Scientist: The target is a bacterial cyclophilin-like domain-containing protein, possibly just one domain of it: MKIQLSAGQTVLTATLLDNPTSRDFMALLPLTLTLKDYARTEKISDPPRKLSTEGAPPGSNASAGDITLYAPWGNLAIFYKDFGYASGLIPLGRIDSGVDMLAHLEGDVTFERIED

The starting binder is a nanobody: EVQLVESGGGLVQPGGSLTLSCAASGFTVSDNPMAWYRQAPGKKRELVAGIRTDGSTKYADSVKGRFTISRDNAKNSVYLQMNSLRAEDTAVYYCAADVIIYGDGGTLKRYWGQGTLVTVSS

Structure prediction before any mutation:
């Protein structure tokens, strides 16, 4: 499953996994979210509604480019640096290329499905 | 050592108010996301209210307009003001913190308090 992230002239693509959480996220698209920097490792935003955590692992490691949901708070977290293990972190997918540009994205980002 | 200690729980009548307190040690509350969760018997623990480092807040729909999360940096403490209490607010309330432990790439660890019981009953 492929999506696009766009903010102004910046365009990134990402590939989503196929799990209950990622399907719930896909169902919200097209979606504009305001991204904020957190801990200088990731961008976060709150989805407009709660995503499913059905079948999620107890946690996961985060690497630069990972698109995730942090279940305890219900926020989207998109990493632009490697982090490590986080309890409650659910993988959704990965940025295909241009991860370096994530660090500079602030404000509104539009997420859209795209054709493969 | 990171510790969170809740207090302020008790028995209250419907329509009443309570203030919960969470005293933190081993980290600074203004530098880390803080939250209140609750767990009623037979139910999953659910997020009630959260406050991020920038001061922005988040509330469960069931408590919005009735509960307020706040922090006092001088006392390194977080509070939950609960107004217009209802029977369905009866639960054990937990303070939680998401703290980054620096090391190989960092690890995010959640810390929980022991909980404080709130009972809303006539």
């Amino acid at each position: 499953m492929k999506i696009q992230l766009s903010a102004g002239q910046t365009v990134l693509t990402a590939t989503l996994l196929d799990n209950p959480t990622s399907r719930d996220f896909m169902a919200l698209l097209p979606l504009t979210l305001t991204l904020k920097d957190y801990a200088r490792t990731e961008k976060i935003s709150d989805p407009p509604r709660k995503l499913s955590t059905e079948g999620a692992p107890p946690g996961s490691n985060a690497s630069a480019g990972d698109i995730t949901l942090y279940a305890p708070w219900g926020n989207l977290a998109i990493f632009y640096k490697d982090f490590g293990y986080a309890s409650g972190l659910i993988p959704l997918g990965r940025i295909d290329s241009g991860v370096d540009m994530l660090a500079h994205l602030e404000g509104d980002v539009t997420f859209e499905r795209i054709e493969d | 050592e990171v510790q969170l200690v809740e207090s302020g729980g008790g028995l209250v009548q419907p329509g009443g108010s309570l203030t919960l307190s969470c005293a933190a040690s081993g980290f600074t509350v203004s530098d880390n996301p803080m939250a209140w969760y609750r767990q009623a018997p037979g139910k999953k623990r659910e997020l009630v209210a959260g406050i991020r480092t920038d001061g922005s807040t988040k509330y469960a729909d069931s408590v919005k307009g009735r509960f307020t999360i706040s922090r006092d940096n001088a006392k390194n403490s977080v509070y939950l003001q609960m107004n217009s209490l209802r029977a369905e607010d009866t639960a054990v309330y937990y303070c939680a913190a998401d703290v980054i432990i620096y090391g190989d790439g960092g690890t995010l660890k959640r810390y929980w308090g022991q909980g404080t019981l709130v009972t809303v009953s006539s």

Where does it sit?

Colleague: On target strands bearing Y38, Y70 and F83 through S87, and loops bearing D46, P72 and W73. Numbering is sequential along each chain, not by an antibody scheme. Every structure and binding outcome here is computed rather than measured.

Scientist: In the nanobody, CDR1's P33 rests against target Y38 and W73, and CDR2's S56 grazes target K36. Does the P33→A, S56→R mutant hold on more tightly?

Colleague: Seemingly not; its predicted grip loosens, and no reliable pose emerges. Losing proline's fit against the aromatic rings may matter, but either mutation could be responsible.

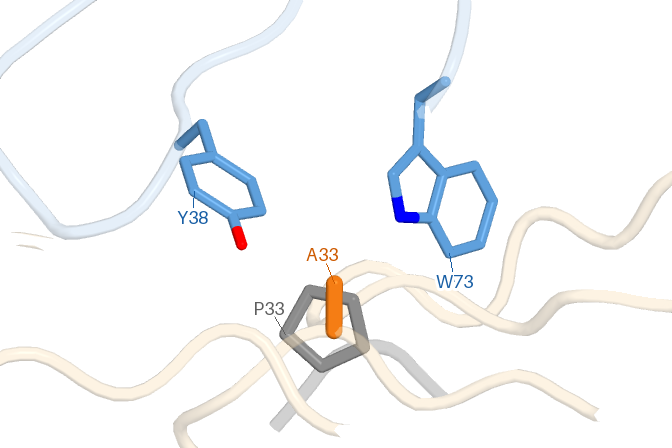
P33→A beside target Y38 and W73, with the old side chain gray, the new one orange and target residues blue. The close-ups each come from a single predicted structure, whose polar contacts are dashed; only those that persist from model to model count as bonds in the text.

Scientist: A35 in CDR1 lies against target W73. What's the binding outcome of A35→M?

Colleague: A predicted reduction. The pose is uncertain, but methionine probably needs more room than the tryptophan leaves.

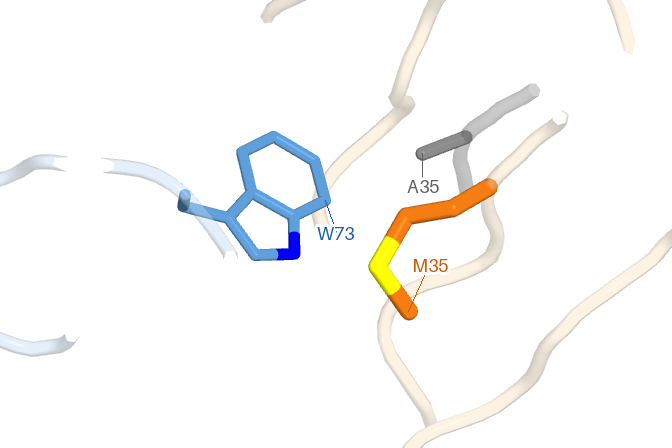
A35→M beside target W73.

Scientist: G50 in CDR2 just brushes target W73. Can I order G50→W without worrying about losing binding?

Colleague: No, predicted binding drops sharply. There is no dependable pose, though a bulky ring replacing glycine plausibly crowds target W73.

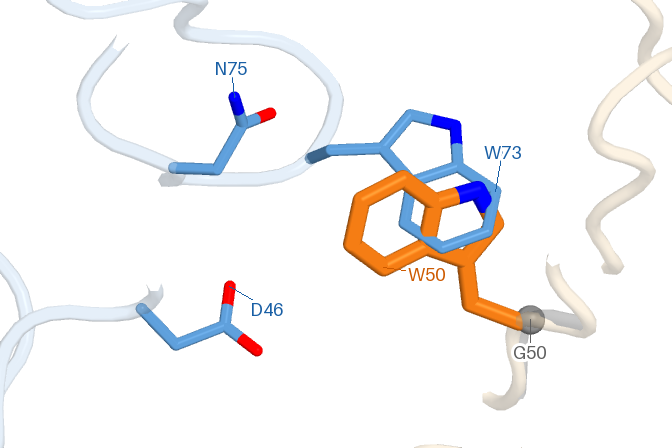
G50→W laid onto the earlier pose, with target D46, W73 and N75.

Scientist: In CDR3, D98 hydrogen-bonds to target Y70 and W73 and leans on that tyrosine, while G106 skims target F83, G84 and Y85. Does D98→W with G106→Y tighten the hold?

Colleague: Seemingly not; the modelled grip loosens and the pose is unresolved. Tryptophan cannot accept hydrogen bonds as aspartate does, a possible cause, though the two mutations aren't separated.

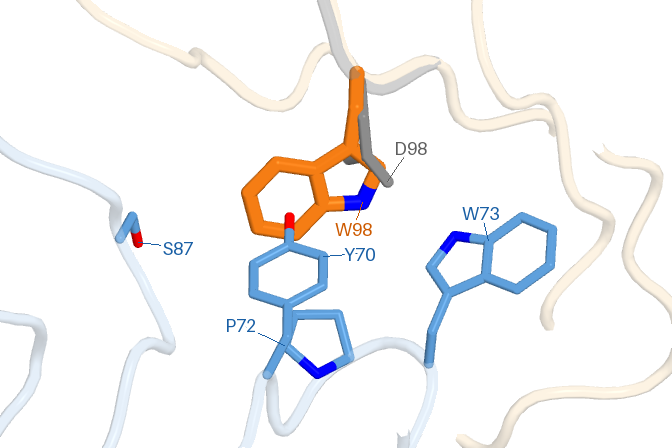
D98→W laid onto the earlier pose, with target Y70, P72, W73 and S87.

Scientist: What's the outcome of G106→N alone, at that same lightly touching glycine?

Colleague: A large predicted improvement, making this the current lead. N106 forms backbone-to-backbone hydrogen bonds with target F83 and Y85 and nestles against the phenylalanine. Being less flexible than glycine, it may settle CDR3 along the target strand.

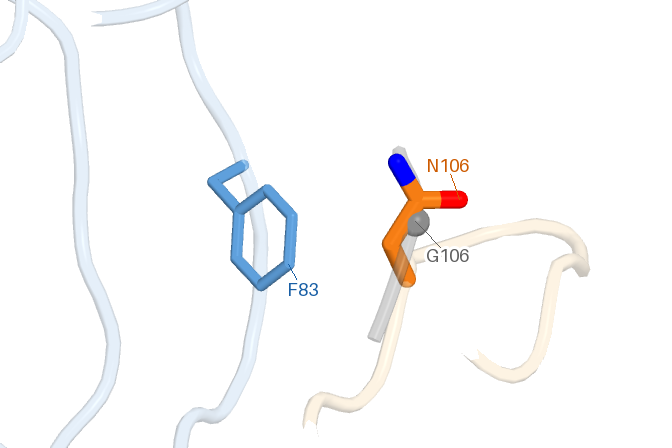
G106→N beside target F83.

Scientist: CDR2's R52 contacts target I44 and W73 and salt-bridges target D46, near the like charge of target K36. Its neighbour T53 grazes target Y38. Can I order R52→Y with T53→S without losing binding?

Colleague: No, binding is expected to drop. Y52 lies against target Y38, I44 and W73, and S53 still grazes Y38. The salt bridge goes, as does packing of binder P33 on target Y38 and binder K58 on target D46. These losses may add up, but neither mutation is isolated.

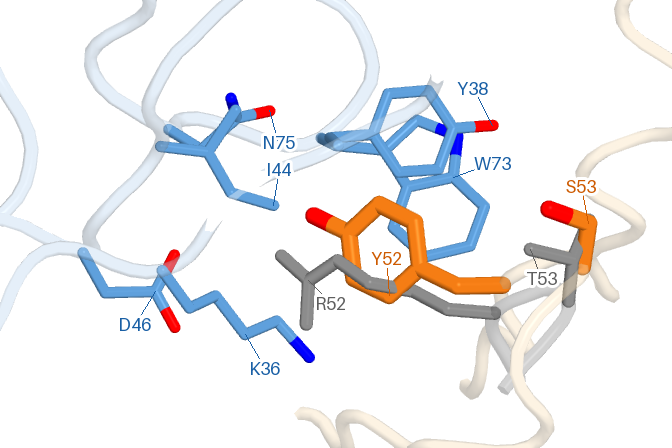
R52→Y and T53→S with target K36, Y38, I44, D46 and W73.

Scientist: K109 in CDR3 has no consistent target contact. Does the K109→E mutant hold on more tightly?

Colleague: Seemingly not; its predicted grip stays similar, and it isn't kept. E109 only brushes target Y85 and S87, which may be why reversing the charge matters little. Binder P33 also loses its packing against target Y38.

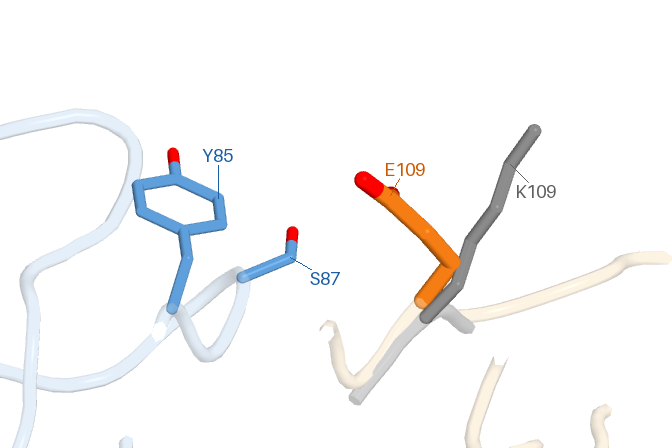
K109→E beside target Y85 and S87.

Scientist: CDR3's L108 sits against target Y70, F83 and A86, pairing its backbone with target Y85 and S87. What comes of L108→E?

Colleague: A reduction in computed binding. E108 keeps those contacts except Y70, and binder A35 loses its packing against target W73. A charged group probably suits this hydrophobic patch poorly.

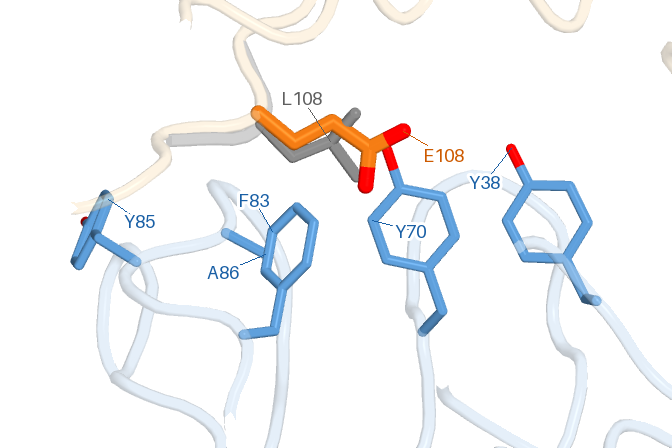
L108→E with target Y38, Y70, F83, Y85 and A86.

Scientist: With R52 bridging to target D46 and L108 on that patch, can I safely order R52→Y with L108→I?

Colleague: No, predicted binding falls steeply, leaving no trustworthy pose. Isoleucine branches nearer the backbone and might fit badly, compounding the loss of arginine, but their shares are unknown.

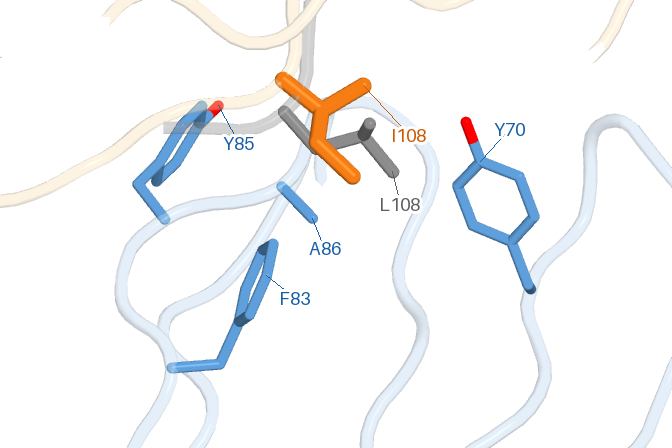
L108→I with target Y70, F83, Y85 and A86.

Scientist: CDR2's K58 lies against target D46 and W73, salt-bridging the first and hydrogen-bonding to the second's backbone. Binder N106 pairs with target F83 and Y85. Does K58→Y with N106→G grip more tightly?

Colleague: Seemingly not; the predicted grip loosens greatly. No pose is reliable, but the pair plausibly weakens two separate anchors at once.

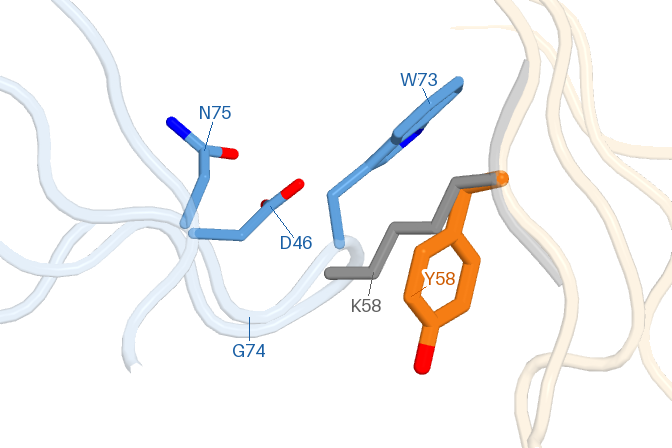
K58→Y laid onto the earlier pose, with target D46, W73, G74 and N75.

Scientist: In CDR3, G105 skims target F83 and R110 rests on target P72. What's the binding outcome of G105→V with R110→I?

Colleague: A predicted improvement, and both join the current lead. V105 only brushes target F83 and G84, while I110 contacts target S87 as well as P72. A compact hydrophobic side chain may fit better there, or valine may steady the loop; neither can take sole credit.

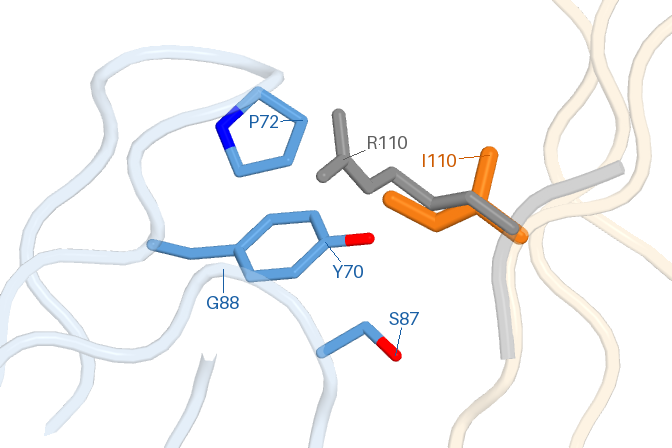
R110→I with target Y70, P72, S87 and G88.

Scientist: Binder R52 still salt-bridges target D46 and touches target W73, and binder N106 lies along target F83 and Y85. Can I order R52→Q with N106→Y without worry?

Colleague: No, expect a large drop in binding. The pose is unresolved; glutamine's missing charge, tyrosine's bulk or both could be responsible.

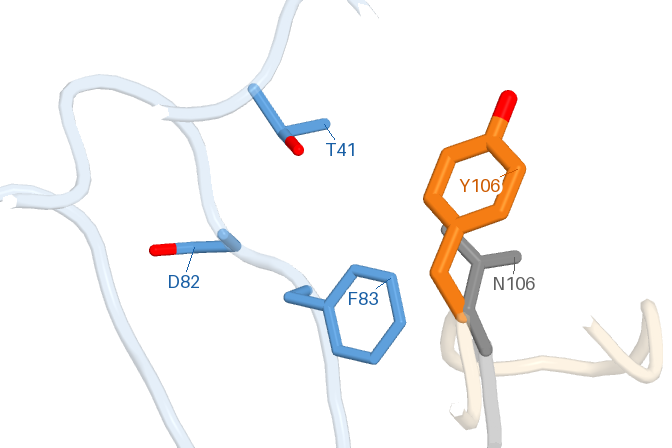
N106→Y laid onto the earlier pose, with target T41, D82 and F83.

Scientist: I100 in CDR3 leans on target F83. Does the I100→V mutant hold on more tightly?

Colleague: Seemingly yes, by prediction, and it becomes the current lead. V100 still meets target F83. Yet binder P33 loses its packing against target Y38, and binder R52 and D54 lose their salt bridges to target D46 and K36, respectively. The contacts don't explain the gain.

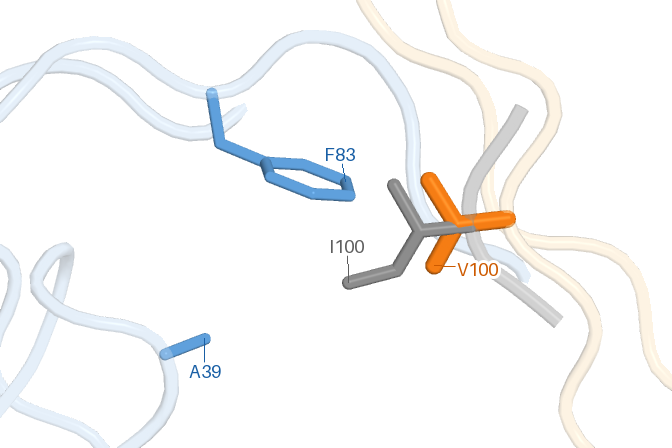
I100→V beside target A39 and F83.

Scientist: N106 retains its backbone bonds to target F83 and Y85. What's the outcome of N106→G by itself?

Colleague: A predicted reduction. Glycine bonds to the backbone of target G84 instead and gives up packing against F83. Binder V105 settles onto both, and binder D54 regains target K36, but that apparently cannot offset the lost contacts and added flexibility.

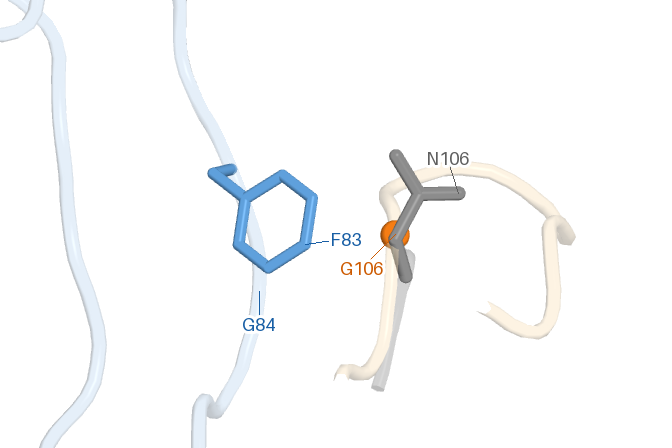
N106→G beside target F83 and G84.

Scientist: I51 in CDR2 hardly reaches target W73. Can I order I51→L without losing binding?

Colleague: Yes, predicted binding holds steady, though the current lead stays. L51 is equally peripheral, probably explaining the tolerance. Binder D54 regains its bridge to target K36, while binder K58 stops packing against target W73.

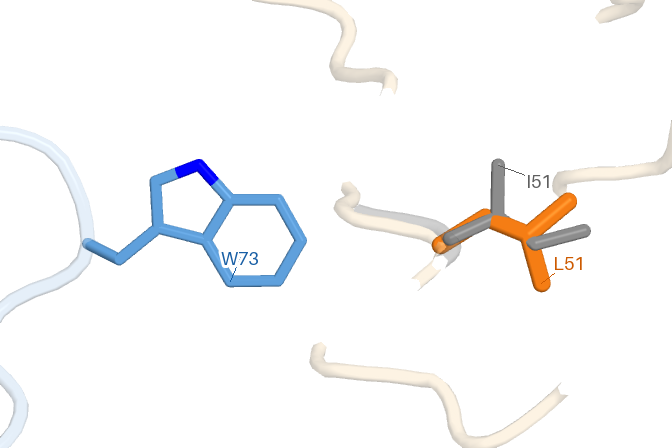
I51→L beside target W73.

Scientist: K58 engages target D46 and W73 in the current lead. Does K58→N tighten the hold?

Colleague: Seemingly not; the computed grip loosens. N58 still touches target W73 but loses the bond to its backbone and the contacts with target D46. Lysine's reach and positive charge likely both count.

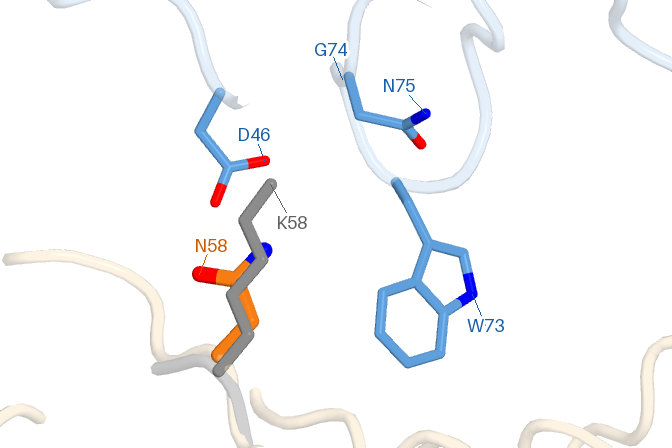
K58→N with target D46, W73, G74 and N75.

Scientist: Binder K109 now grazes target S87. What's the binding outcome of K109→T?

Colleague: No meaningful shift is predicted, so it isn't kept. Threonine grazes the same serine, again suggesting this side chain contributes little.

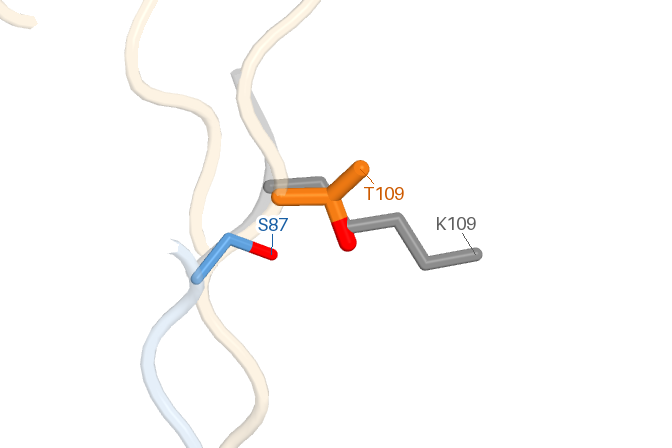
K109→T beside target S87.

Scientist: Binder N106 rests on target F83 and bonds to the target backbone there and at Y85. Can I safely order N106→P?

Colleague: Yes, binding is expected to hold steady, though the current lead stays. P106 keeps the packing and bonds to target G84's backbone instead. The three contacts lost with I100→V return, while binder Y37 loses its hydrogen bond to target P72, binder I110 its packing there, and binder L108 its backbone pairing with target S87. Restraining the loop and covering target F83 may matter more than asparagine itself.

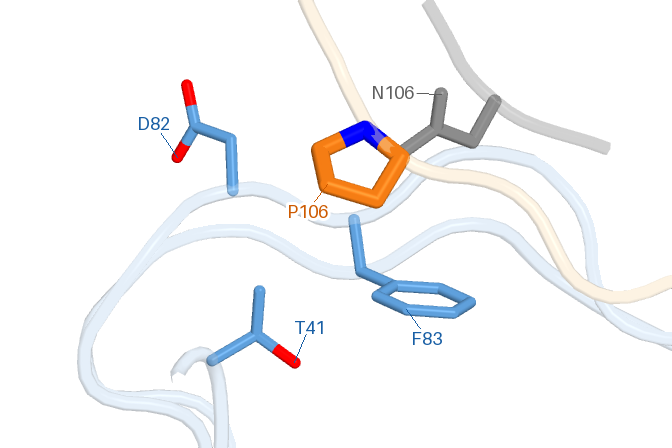
N106→P with target T41, D82 and F83.

Scientist: Which design comes out best?

Colleague: The one carrying I100→V, G105→V, G106→N and R110→I, predicted to bind far better than the start, with a confidently modelled interface: EVQLVESGGGLVQPGGSLTLSCAASGFTVSDNPMAWYRQAPGKKRELVAGIRTDGSTKYADSVKGRFTISRDNAKNSVYLQMNSLRAEDTAVYYCAADVVIYGDVNTLKIYWGQGTLVTVSS

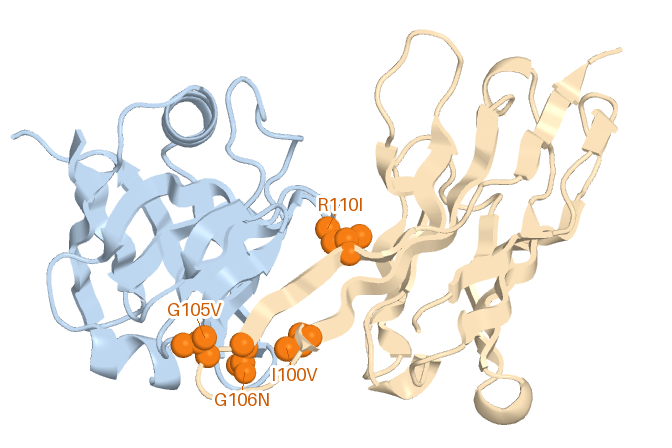
The final complex, with the target pale blue, the binder pale orange and side chains that differ from the start as orange spheres.

Scientist: So what does this target want from a binder?

Colleague: The predictions favor a CDR3 whose backbone pairs with the target strand from F83 to S87. That means asparagine or proline rather than glycine at binder position 106, hydrophobic leucine rather than glutamate at 108, and valine over isoleucine at 100. Binder V105 and I110 help as a pair, while positions 51 and 109 tolerate the changes tried.

Around target W73, they favor small binder residues at 35 and 50, and a long, positive lysine at 58 reaching target D46. Keeping binder P33, R52 and the hydrogen-bonding D98 looks prudent, although each changes only in double mutants. Above all, they argue against bulk beside target W73, charge on the patch around target Y70 and F83, and a slack loop along that strand.